User: Which surface of the target, a DUF3572 domain-containing protein from Hyphomicrobiales, does this antibody Fv cover?

Target: MPKDENSNMQAESIAISALAFIAGDAELLPRFLAITGIEAASIRQAAREPGFLAGVLDFLLAHEPSLMRFASETGTDPASVAEARRRLPNGDDRFEAST

Starting design: VH: EVQLVQSGAEVKKPGASVKVSCKASGYNIYFYIIHWVRQAPGQGLEWIGGINPVNGRTIYRRKFQGRVTMTADTSTSTVYMELSSLRSEDTAVYYCARMVLSGFAYWGQGTLVTVSS VL: DVQVTQSPSSLSASVGDRVTITCRSSQSVATEVGYNLLSWYLHKPGKAPQLLIYEASNRASGVPDRFSGSGSGTDFTLTISSLQPEDFATYYCMQYLQLPFTFGQGTKVEIK

The two are predicted to dock like this:
């Protein structure tokens, strides 16, 4: 596989791990739903939206205690989480107007 | 970098309406509820309500129910707050803000709305 | 609704002073597992509010060590250990356990 595609697949894998971590946590899951406004019945639809995985990582990156616990429990170094976020698309913008 | 950029100051007469915009960048607006908070001169901060940009659902503080309408345009990553039947007591700086686990970590720059006869 | 009351409403202090502000909620703002969903903000005229403390005691990113928060349940304290010139501002606590989110009335910290 090309290196860029392999790095993107790793970024998606980290984000999926983060979602599982949130979903398995009795405190984080309700707060995740409340903060995002995603209804439990709509999670499958929301998960298909471009940028969902980036949003999951933004949720953890904005809360250092949860980020550190995710890192400790999964063996995923926090810098790798930040890099994964940078590799994931925001979802609304197919082409950035930056540069 | 997460940014919330609001529309410019407004001067309105009593009874009119005002619509303030908040454009988000640096994240997917579909993912987070956007809240509105105001501060009237000499007063504290007051939460007005919030909007889920994905489904358009809103939650308004009771005192604003019936006068406030929040909408979202996800194609432009922009949310709006419209306040109708303006009174002098509605003179305030209006902020949009994004809630994360740590509370309101990201704020717009504020929009002064002045209601005067 | 959860009412949130700050004390004092204002105070005068000098650079280097230790400043303590209290916040009391009408009911517990703790989650079932014990996280206290109370945050503290600094607000200066003409600027957006700035998050200082979240979950009662955690400093937000970039916030100096002189700011600390403590408390649980209904009683919370913000402490500034050695007041600096840039700390003269109005401070707000806010509960975010349940809607509507509610702020304290604010505490203005003024130069003596």
């Amino acid at each position: 596989m090309p290196k860029d595609e392999n790095s993107n697949m790793q970024a998606e894998s980290i984000a999926i791990s983060a979602l599982a971590f949130i979903a398995g946590d009795a405190e984080l899951l309700p707060r995740f739903l409340a903060i995002t406004g995603i209804e439990a019945a709509s999670i499958r639809q929301a998960a298909r939206e471009p940028g969902f995985l980036a949003g999951v990582l933004d949720f953890l990156l904005a809360h250092e205690p949860s980020l550190m616990r995710f890192a400790s429990e999964t063996g995923t170094d926090p810098a790798s989480v930040a890099e994964a976020r940078r590799r994931l698309p925001n979802g609304d913008d197919r082409f950035e107007a930056s540069t | 970098e997460v940014q919330l950029v609001q529309s410019g100051a407004e001067v309105k007469k009593p009874g009119a309406s005002v619509k303030v915009s908040c454009k988000a960048s640096g994240y997917n607006i579909y993912f987070y509820i956007i809240h509105w908070v105001r501060q009237a001169p000499g007063q504290g901060l007051e939460w007005i309500g919030g909007i889920n940009p994905v489904n358009g659902r809103t939650i308004y503080r009771r005192k604003f129910q019936g006068r406030v309408t929040m909408t979202a345009d996800t194609s432009t990553s922009t949310v709006y707050m419209e306040l109708s039947s303006l009174r002098s007591e509605d003179t305030a700086v209006y902020y949009c803000a994004r809630m994360v686990l740590s509370g309101f970590a990201y704020w717009g720059q504020g929009t002064l709305v002045t209601v005067s006869s | 609704d959860v009412q949130v009351t700050q004390s004092p409403s204002s105070l005068s202090a000098s650079v280097g002073d230790r400043v303590t502000i209290t916040c009391r909620s009408s009911q517990s703002v703790a989650t079932e597992v014990g996280y206290n969903l109370l945050s503290w903000y600094l607000h200066k005229p003409g600027k957006a509010p700035q998050l200082l403390i979240y979950e009662a005691s955690n400093r937000a990113s970039g916030v100096p060590d002189r700011f600390s928060g403590s408390g649980s349940g209904t009683d919370f304290t913000l402490t500034i250990s050695s007041l600096q010139p840039e700390d003269f501002a109005t401070y707000y606590c806010m509960q975010y356990l349940q809607l509507p989110f509610t702020f304290g009335q604010g505490t203005k910290v003024e130069i003596k």

Expert: It covers several helices and their adjoining loops, with a hydrophobic patch around target Ile35 and Phe59 and charged residues nearby. All structures and binding outcomes here are computed predictions, not measurements. Numbering is sequential along each chain, and VH or VL marks the binder's residues.

User: Does VH Gly26Asn with VH Leu101Thr improve binding?

Expert: No, a regression is predicted. VH Leu101 rests against target Arg31, Ile35, Phe59 and His63, while VH Gly26 only grazes the target. The variant cannot be placed reliably, perhaps because threonine is too short and polar for that patch.

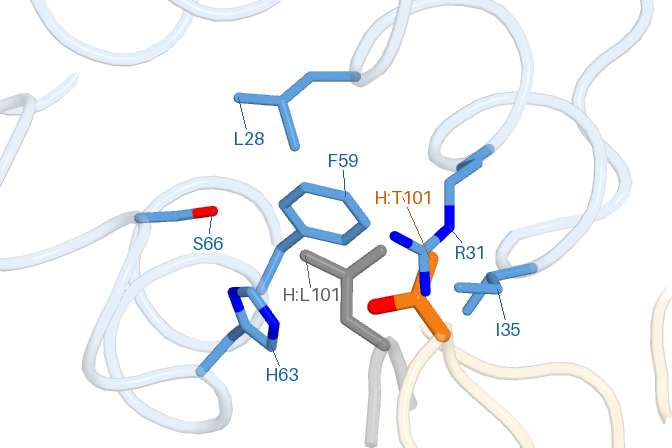
VH Leu101Thr is overlaid on the starting pose near target Ile35 and Phe59, with the old side chain gray, the new orange and target residues blue. The close-ups each come from a single predicted structure, whose polar contacts are dashed; the text follows the consensus of the predictions, so the two can differ.

User: Does VH Gly26Thr with VH Phe31Val bind more tightly or more loosely?

Expert: Neither; predicted binding is about the same. VH Val31 keeps target Phe52 and Gly55 but gives up target Phe32, Thr36, Ile38 and Val56, and VH Thr26 stays peripheral. VH Asn28 loses its hydrogen bonds, though new contacts from it and VH Asn52 may compensate.

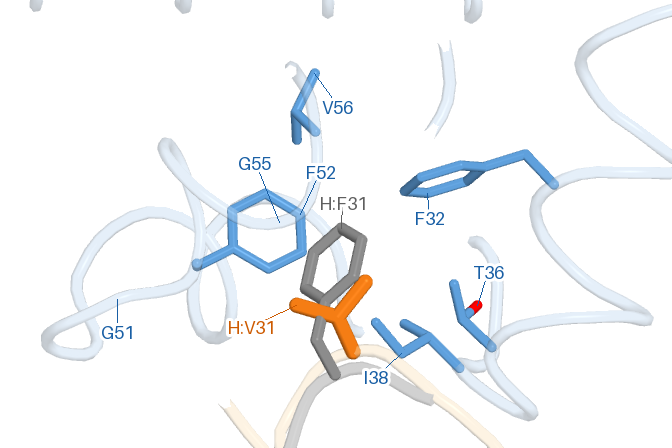
VH Phe31Val is shown with target Phe32, Phe52 and Gly55.

User: Summarise the effect of VH Tyr27Arg with VH Asn28Gln.

Expert: Essentially unaltered binding is predicted. VH Arg27 lies against target Arg85, where like charges may offset the added contact. VH Gln28 loses the hydrogen bonds to the backbone of target Pro50 and Asn90, which seem dispensable.

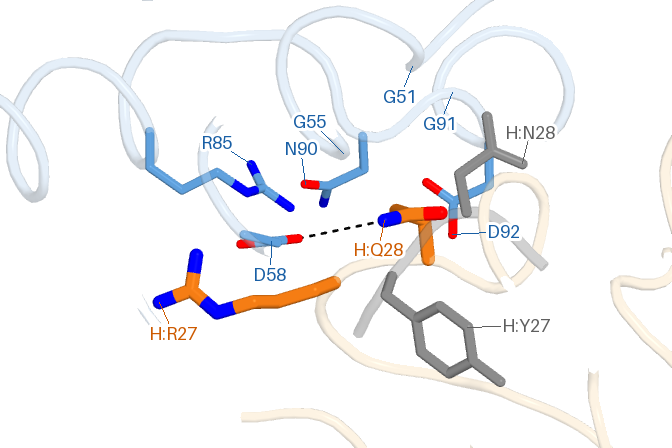
VH Tyr27Arg and Asn28Gln are shown with target Arg85 and Asn90.

User: Are VH Ile33Val, Asn52Leu and Leu101Asp an improvement over the working design?

Expert: No, they are a predicted step backward, with no dependable pose. VH Ile33 and Asn52 originally hold the target's backbone at Ile35 and Gly37. Aspartate at VH 101 would bring charge into a hydrophobic patch, a plausible cost that this trial does not isolate.

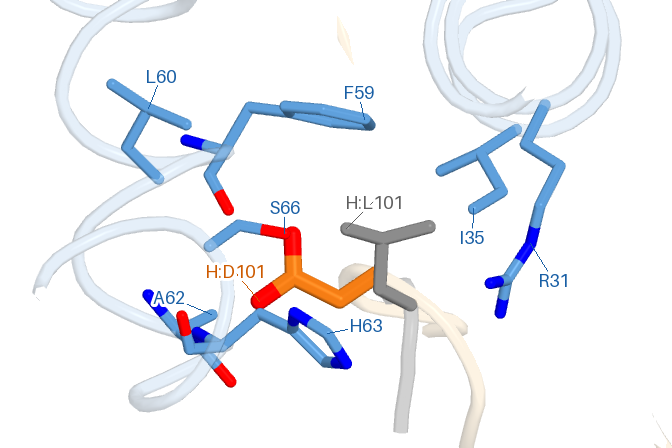
VH Leu101Asp is overlaid on the starting pose near target Ile35 and Phe59.

User: Is binding enhanced by VH Tyr27Phe with VL Glu55Pro?

Expert: No, modelled binding is diminished, and the new contacts are uncertain. VH Tyr27 is marginal, but VL Glu55 forms a salt bridge with target Arg31 and a hydrogen bond with target His63. Proline's side chain can make neither.

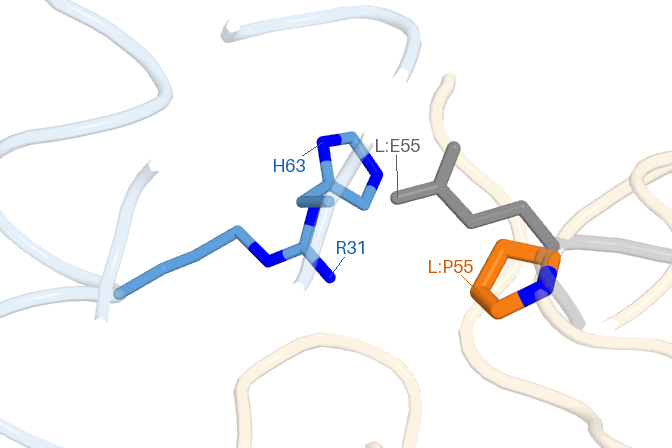
VL Glu55Pro is overlaid on the starting pose near target Arg31 and His63.

User: Does VH Arg57Tyr with VL Glu55Ala represent an improvement?

Expert: No, the prediction is a regression, without a settled pose. Both replacements remove a salt-bridging charge, VH Arg57 pairing with target Glu39 and VL Glu55 with target Arg31. Either loss could matter.

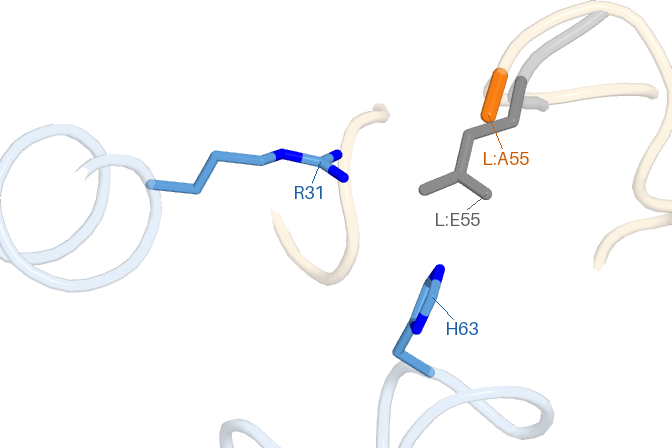
VL Glu55Ala is overlaid on the starting pose near target Arg31 and His63.

User: Is binding tighter or looser with VH Leu101Phe and VL Tyr35Leu?

Expert: Looser, as modelled, and the placement is doubtful. Phenylalanine is hydrophobic but may fit poorly in leucine's space beside target Ile35 and Phe59. The VL replacement also removes the ring lying against target Glu27.

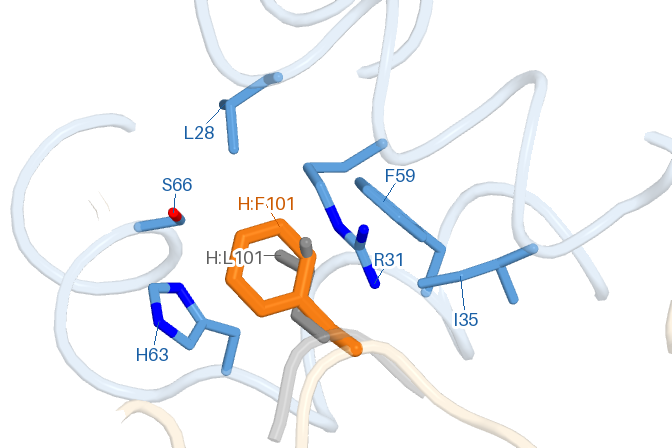
VH Leu101Phe is shown with target Ile35, Phe59 and His63.

User: Summarise the consequence of VH Tyr32Glu with VL Tyr35Trp and Tyr54Thr.

Expert: Reduced binding is predicted, with no trustworthy pose. VH Tyr32 contacts target Ile35 and Asp58, so glutamate may be repelled there. VL Tyr35 meets target Glu27, and VL Tyr54 meets target His63 and Pro65, so the cost could be shared.

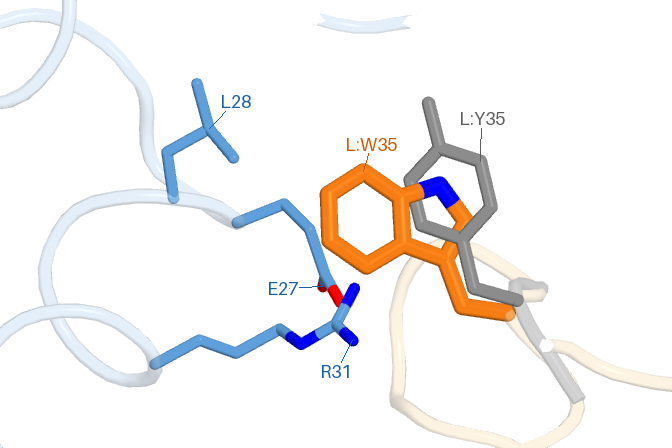
VL Tyr35Trp is overlaid on the starting pose near target Glu27 and Arg31.

User: Do VH Tyr32Phe and Val54Arg improve on the working design?

Expert: Yes, a large improvement is predicted, and both are carried forward. VH Val54 has no steady contact, whereas arginine reaches target Glu49 to form a salt bridge. VH Phe32 gives up tyrosine's hydrogen bonds to the target backbone and nestles against target Ile35, Thr36 and Gly55. The charge pair and the less polar ring may both contribute.

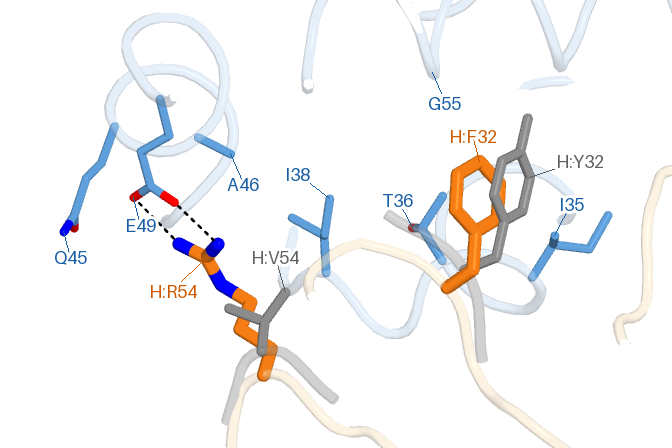
VH Tyr32Phe and Val54Arg are shown with target Ile35, Thr36 and Glu49.

User: Do VL Val33Arg and Glu55Lys enhance binding?

Expert: No, predicted binding is greatly diminished. VL Val33 touches target Glu27, which arginine might suit, but lysine at VL 55 would face the like charge of target Arg31. Without a reliable pose, that repulsion remains an inference.

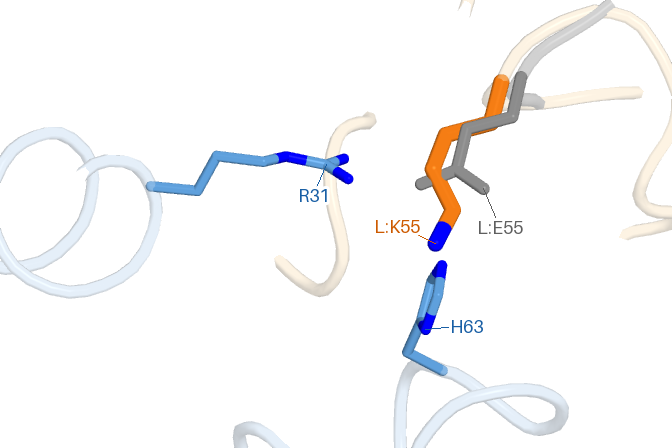
VL Glu55Lys is overlaid on the working design's pose near target Arg31 and His63.

User: Does VH Arg98Ile with VL Leu37Val and Tyr96Arg bring an improvement?

Expert: No, a large regression is computed, leaving the pose unresolved. VL Leu37 leans on target Arg31 and VL Tyr96 brushes it, so the replacements may trade packing for repulsion. VH Ile98 also removes a positive charge near target Asp58.

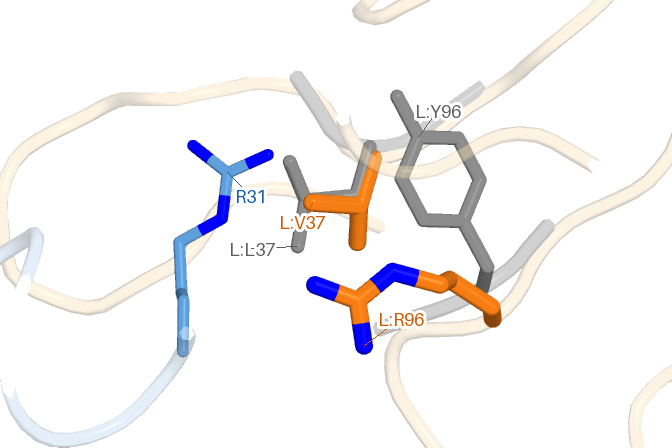
VL Leu37Val and Tyr96Arg are overlaid on the working design's pose near target Arg31.

User: Does VH Phe31Val with VL Glu55Asn tighten or loosen binding?

Expert: It is expected to loosen it greatly, and the new contacts are unclear. Losing the salt bridge to target Arg31 is the likelier cause, since VH Phe31Val is tolerated in an earlier trial. However, VH Phe31 now sits against target Glu49, Gly51 and Phe52, so that tolerance may not carry over.

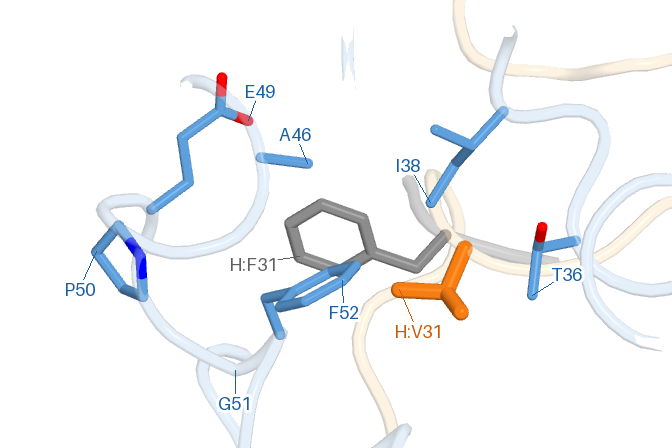
VH Phe31Val is overlaid on the working design's pose near target Glu49 and Phe52.

User: Summarise what VH Phe32Tyr and Ile33Pro do together with VL Glu32Ser.

Expert: Predicted binding falls sharply, with no firm placement. VH Ile33 shares a backbone hydrogen bond with target Ile35, which proline, rigid and lacking an amide hydrogen, could disrupt. Restoring tyrosine at VH 32 may also cost something, while VL Glu32 has no steady contact to lose.

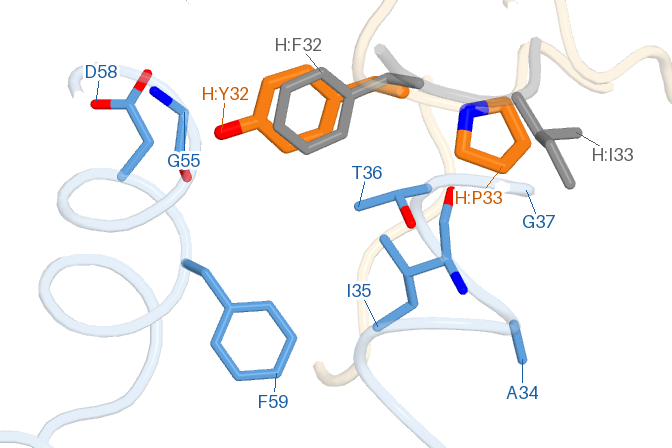
VH Phe32Tyr and Ile33Pro are overlaid on the working design's pose near target Ile35 and Thr36.

User: Are VH Phe32Thr and Leu101Ser better than the working design?

Expert: No, they are a long step backward in the prediction, and the pose is uncertain. Both original side chains contact target Ile35, and small polar substitutes probably leave it poorly covered.

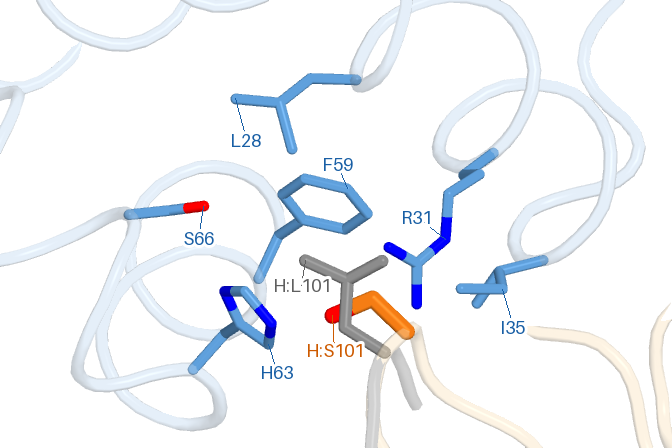
VH Leu101Ser is overlaid on the working design's pose near target Ile35 and Phe59.

User: Is binding enhanced by VH Ser102Ala with VL Thr31Asp?

Expert: No, computed binding is much diminished, with no clear pose. VL Thr31 hydrogen-bonds to target Glu27, which aspartate would probably repel. VH Ser102 only skims target Ala62, though its hydroxyl could matter too.

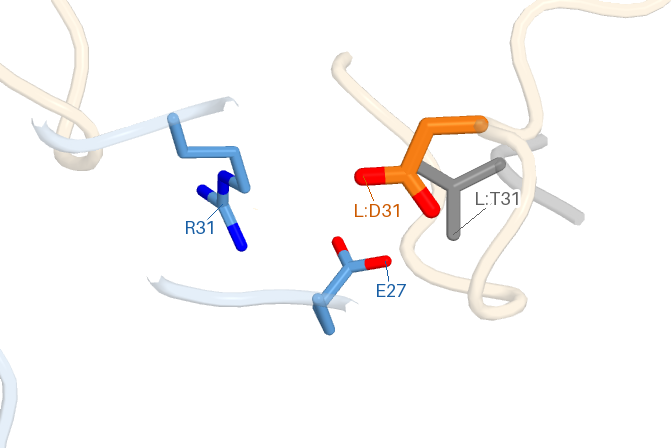
VL Thr31Asp is overlaid on the working design's pose near target Glu27 and Arg31.

User: Do VH Tyr30Lys and Arg57Lys with VL Tyr35Thr represent an improvement?

Expert: Yes, a large predicted one, and all three join the working design. VH Lys30 turns a glancing contact with target Glu49 into a salt bridge, and VL Thr35 hydrogen-bonds to target Glu27 where tyrosine only packs. VH 57 has no steady contact before or after. Elsewhere, VH Leu101 gains target Leu28 and VL Tyr54 regains target Pro65. Better pairing with the two glutamates plausibly explains the gain.

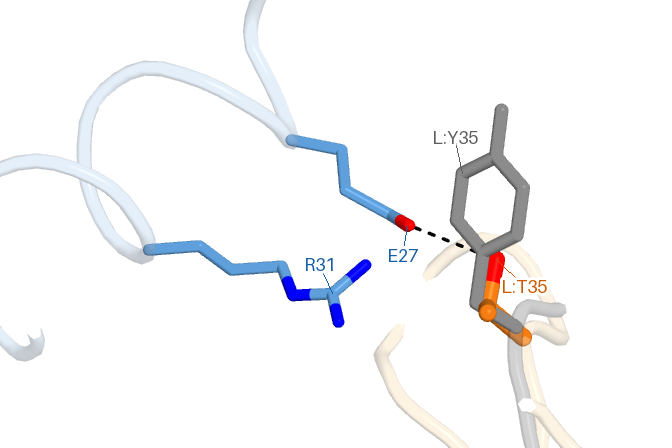
VL Tyr35Thr is shown with target Glu27 and Arg31.

User: Does VH Val100Thr with VL Val33Phe bind more tightly or more loosely?

Expert: More tightly, by prediction, and both are kept. VL Phe33 adds target Ala26 to the contact with Glu27, while VH Thr100 meets target Ala62 as valine does. VH Phe32 gains target Asp58 and Phe59, VH Asn28 shifts its hydrogen bond from target Pro50 to Asn90, and VH Gly26 loses its backbone hydrogen bonds. Broader packing may outweigh that loss.

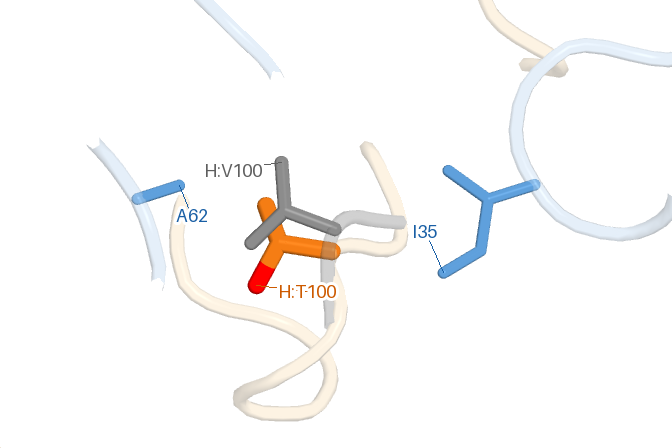
VH Val100Thr is shown with target Ile35 and Ala62.

User: Which design is best overall?

Expert: The one carrying VH Tyr30Lys, Tyr32Phe, Val54Arg, Arg57Lys and Val100Thr with VL Val33Phe and Tyr35Thr. It is predicted to bind far better than the start, with a confidently modelled interface.

Final design: VH: EVQLVQSGAEVKKPGASVKVSCKASGYNIKFFIIHWVRQAPGQGLEWIGGINPRNGKTIYRRKFQGRVTMTADTSTSTVYMELSSLRSEDTAVYYCARMTLSGFAYWGQGTLVTVSS VL: DVQVTQSPSSLSASVGDRVTITCRSSQSVATEFGTNLLSWYLHKPGKAPQLLIYEASNRASGVPDRFSGSGSGTDFTLTISSLQPEDFATYYCMQYLQLPFTFGQGTKVEIK

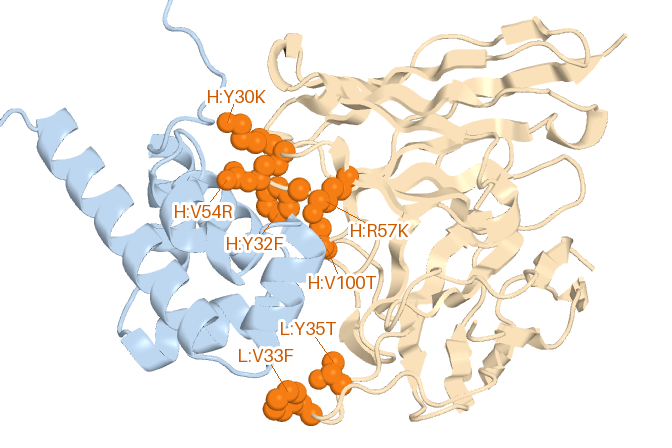
The final complex shows the target pale blue, the binder pale orange and the replaced side chains as orange spheres.

User: What does this target want from a binder?

Expert: The predictions favor a hydrophobic centre, with VH Phe32 and Leu101 covering target Ile35 and Phe59, and VH Ile33 pairing with the target's backbone. Around it they favor complementary charges: VH Lys30 and Arg54 at target Glu49, VL Glu55 at target Arg31 and, less consistently, VH Lys57 at target Glu39. Near target Glu27, they favor small hydroxyl side chains at VL 31 and 35 and a ring at VL 33.

They disfavor swapping VH Leu101 for polar or bulkier residues, removing the VL Glu55 charge, putting proline at VH 33, and setting like charges beside target Arg31 or Glu27. Every trial combines replacements, so each preference at a single position is an inference.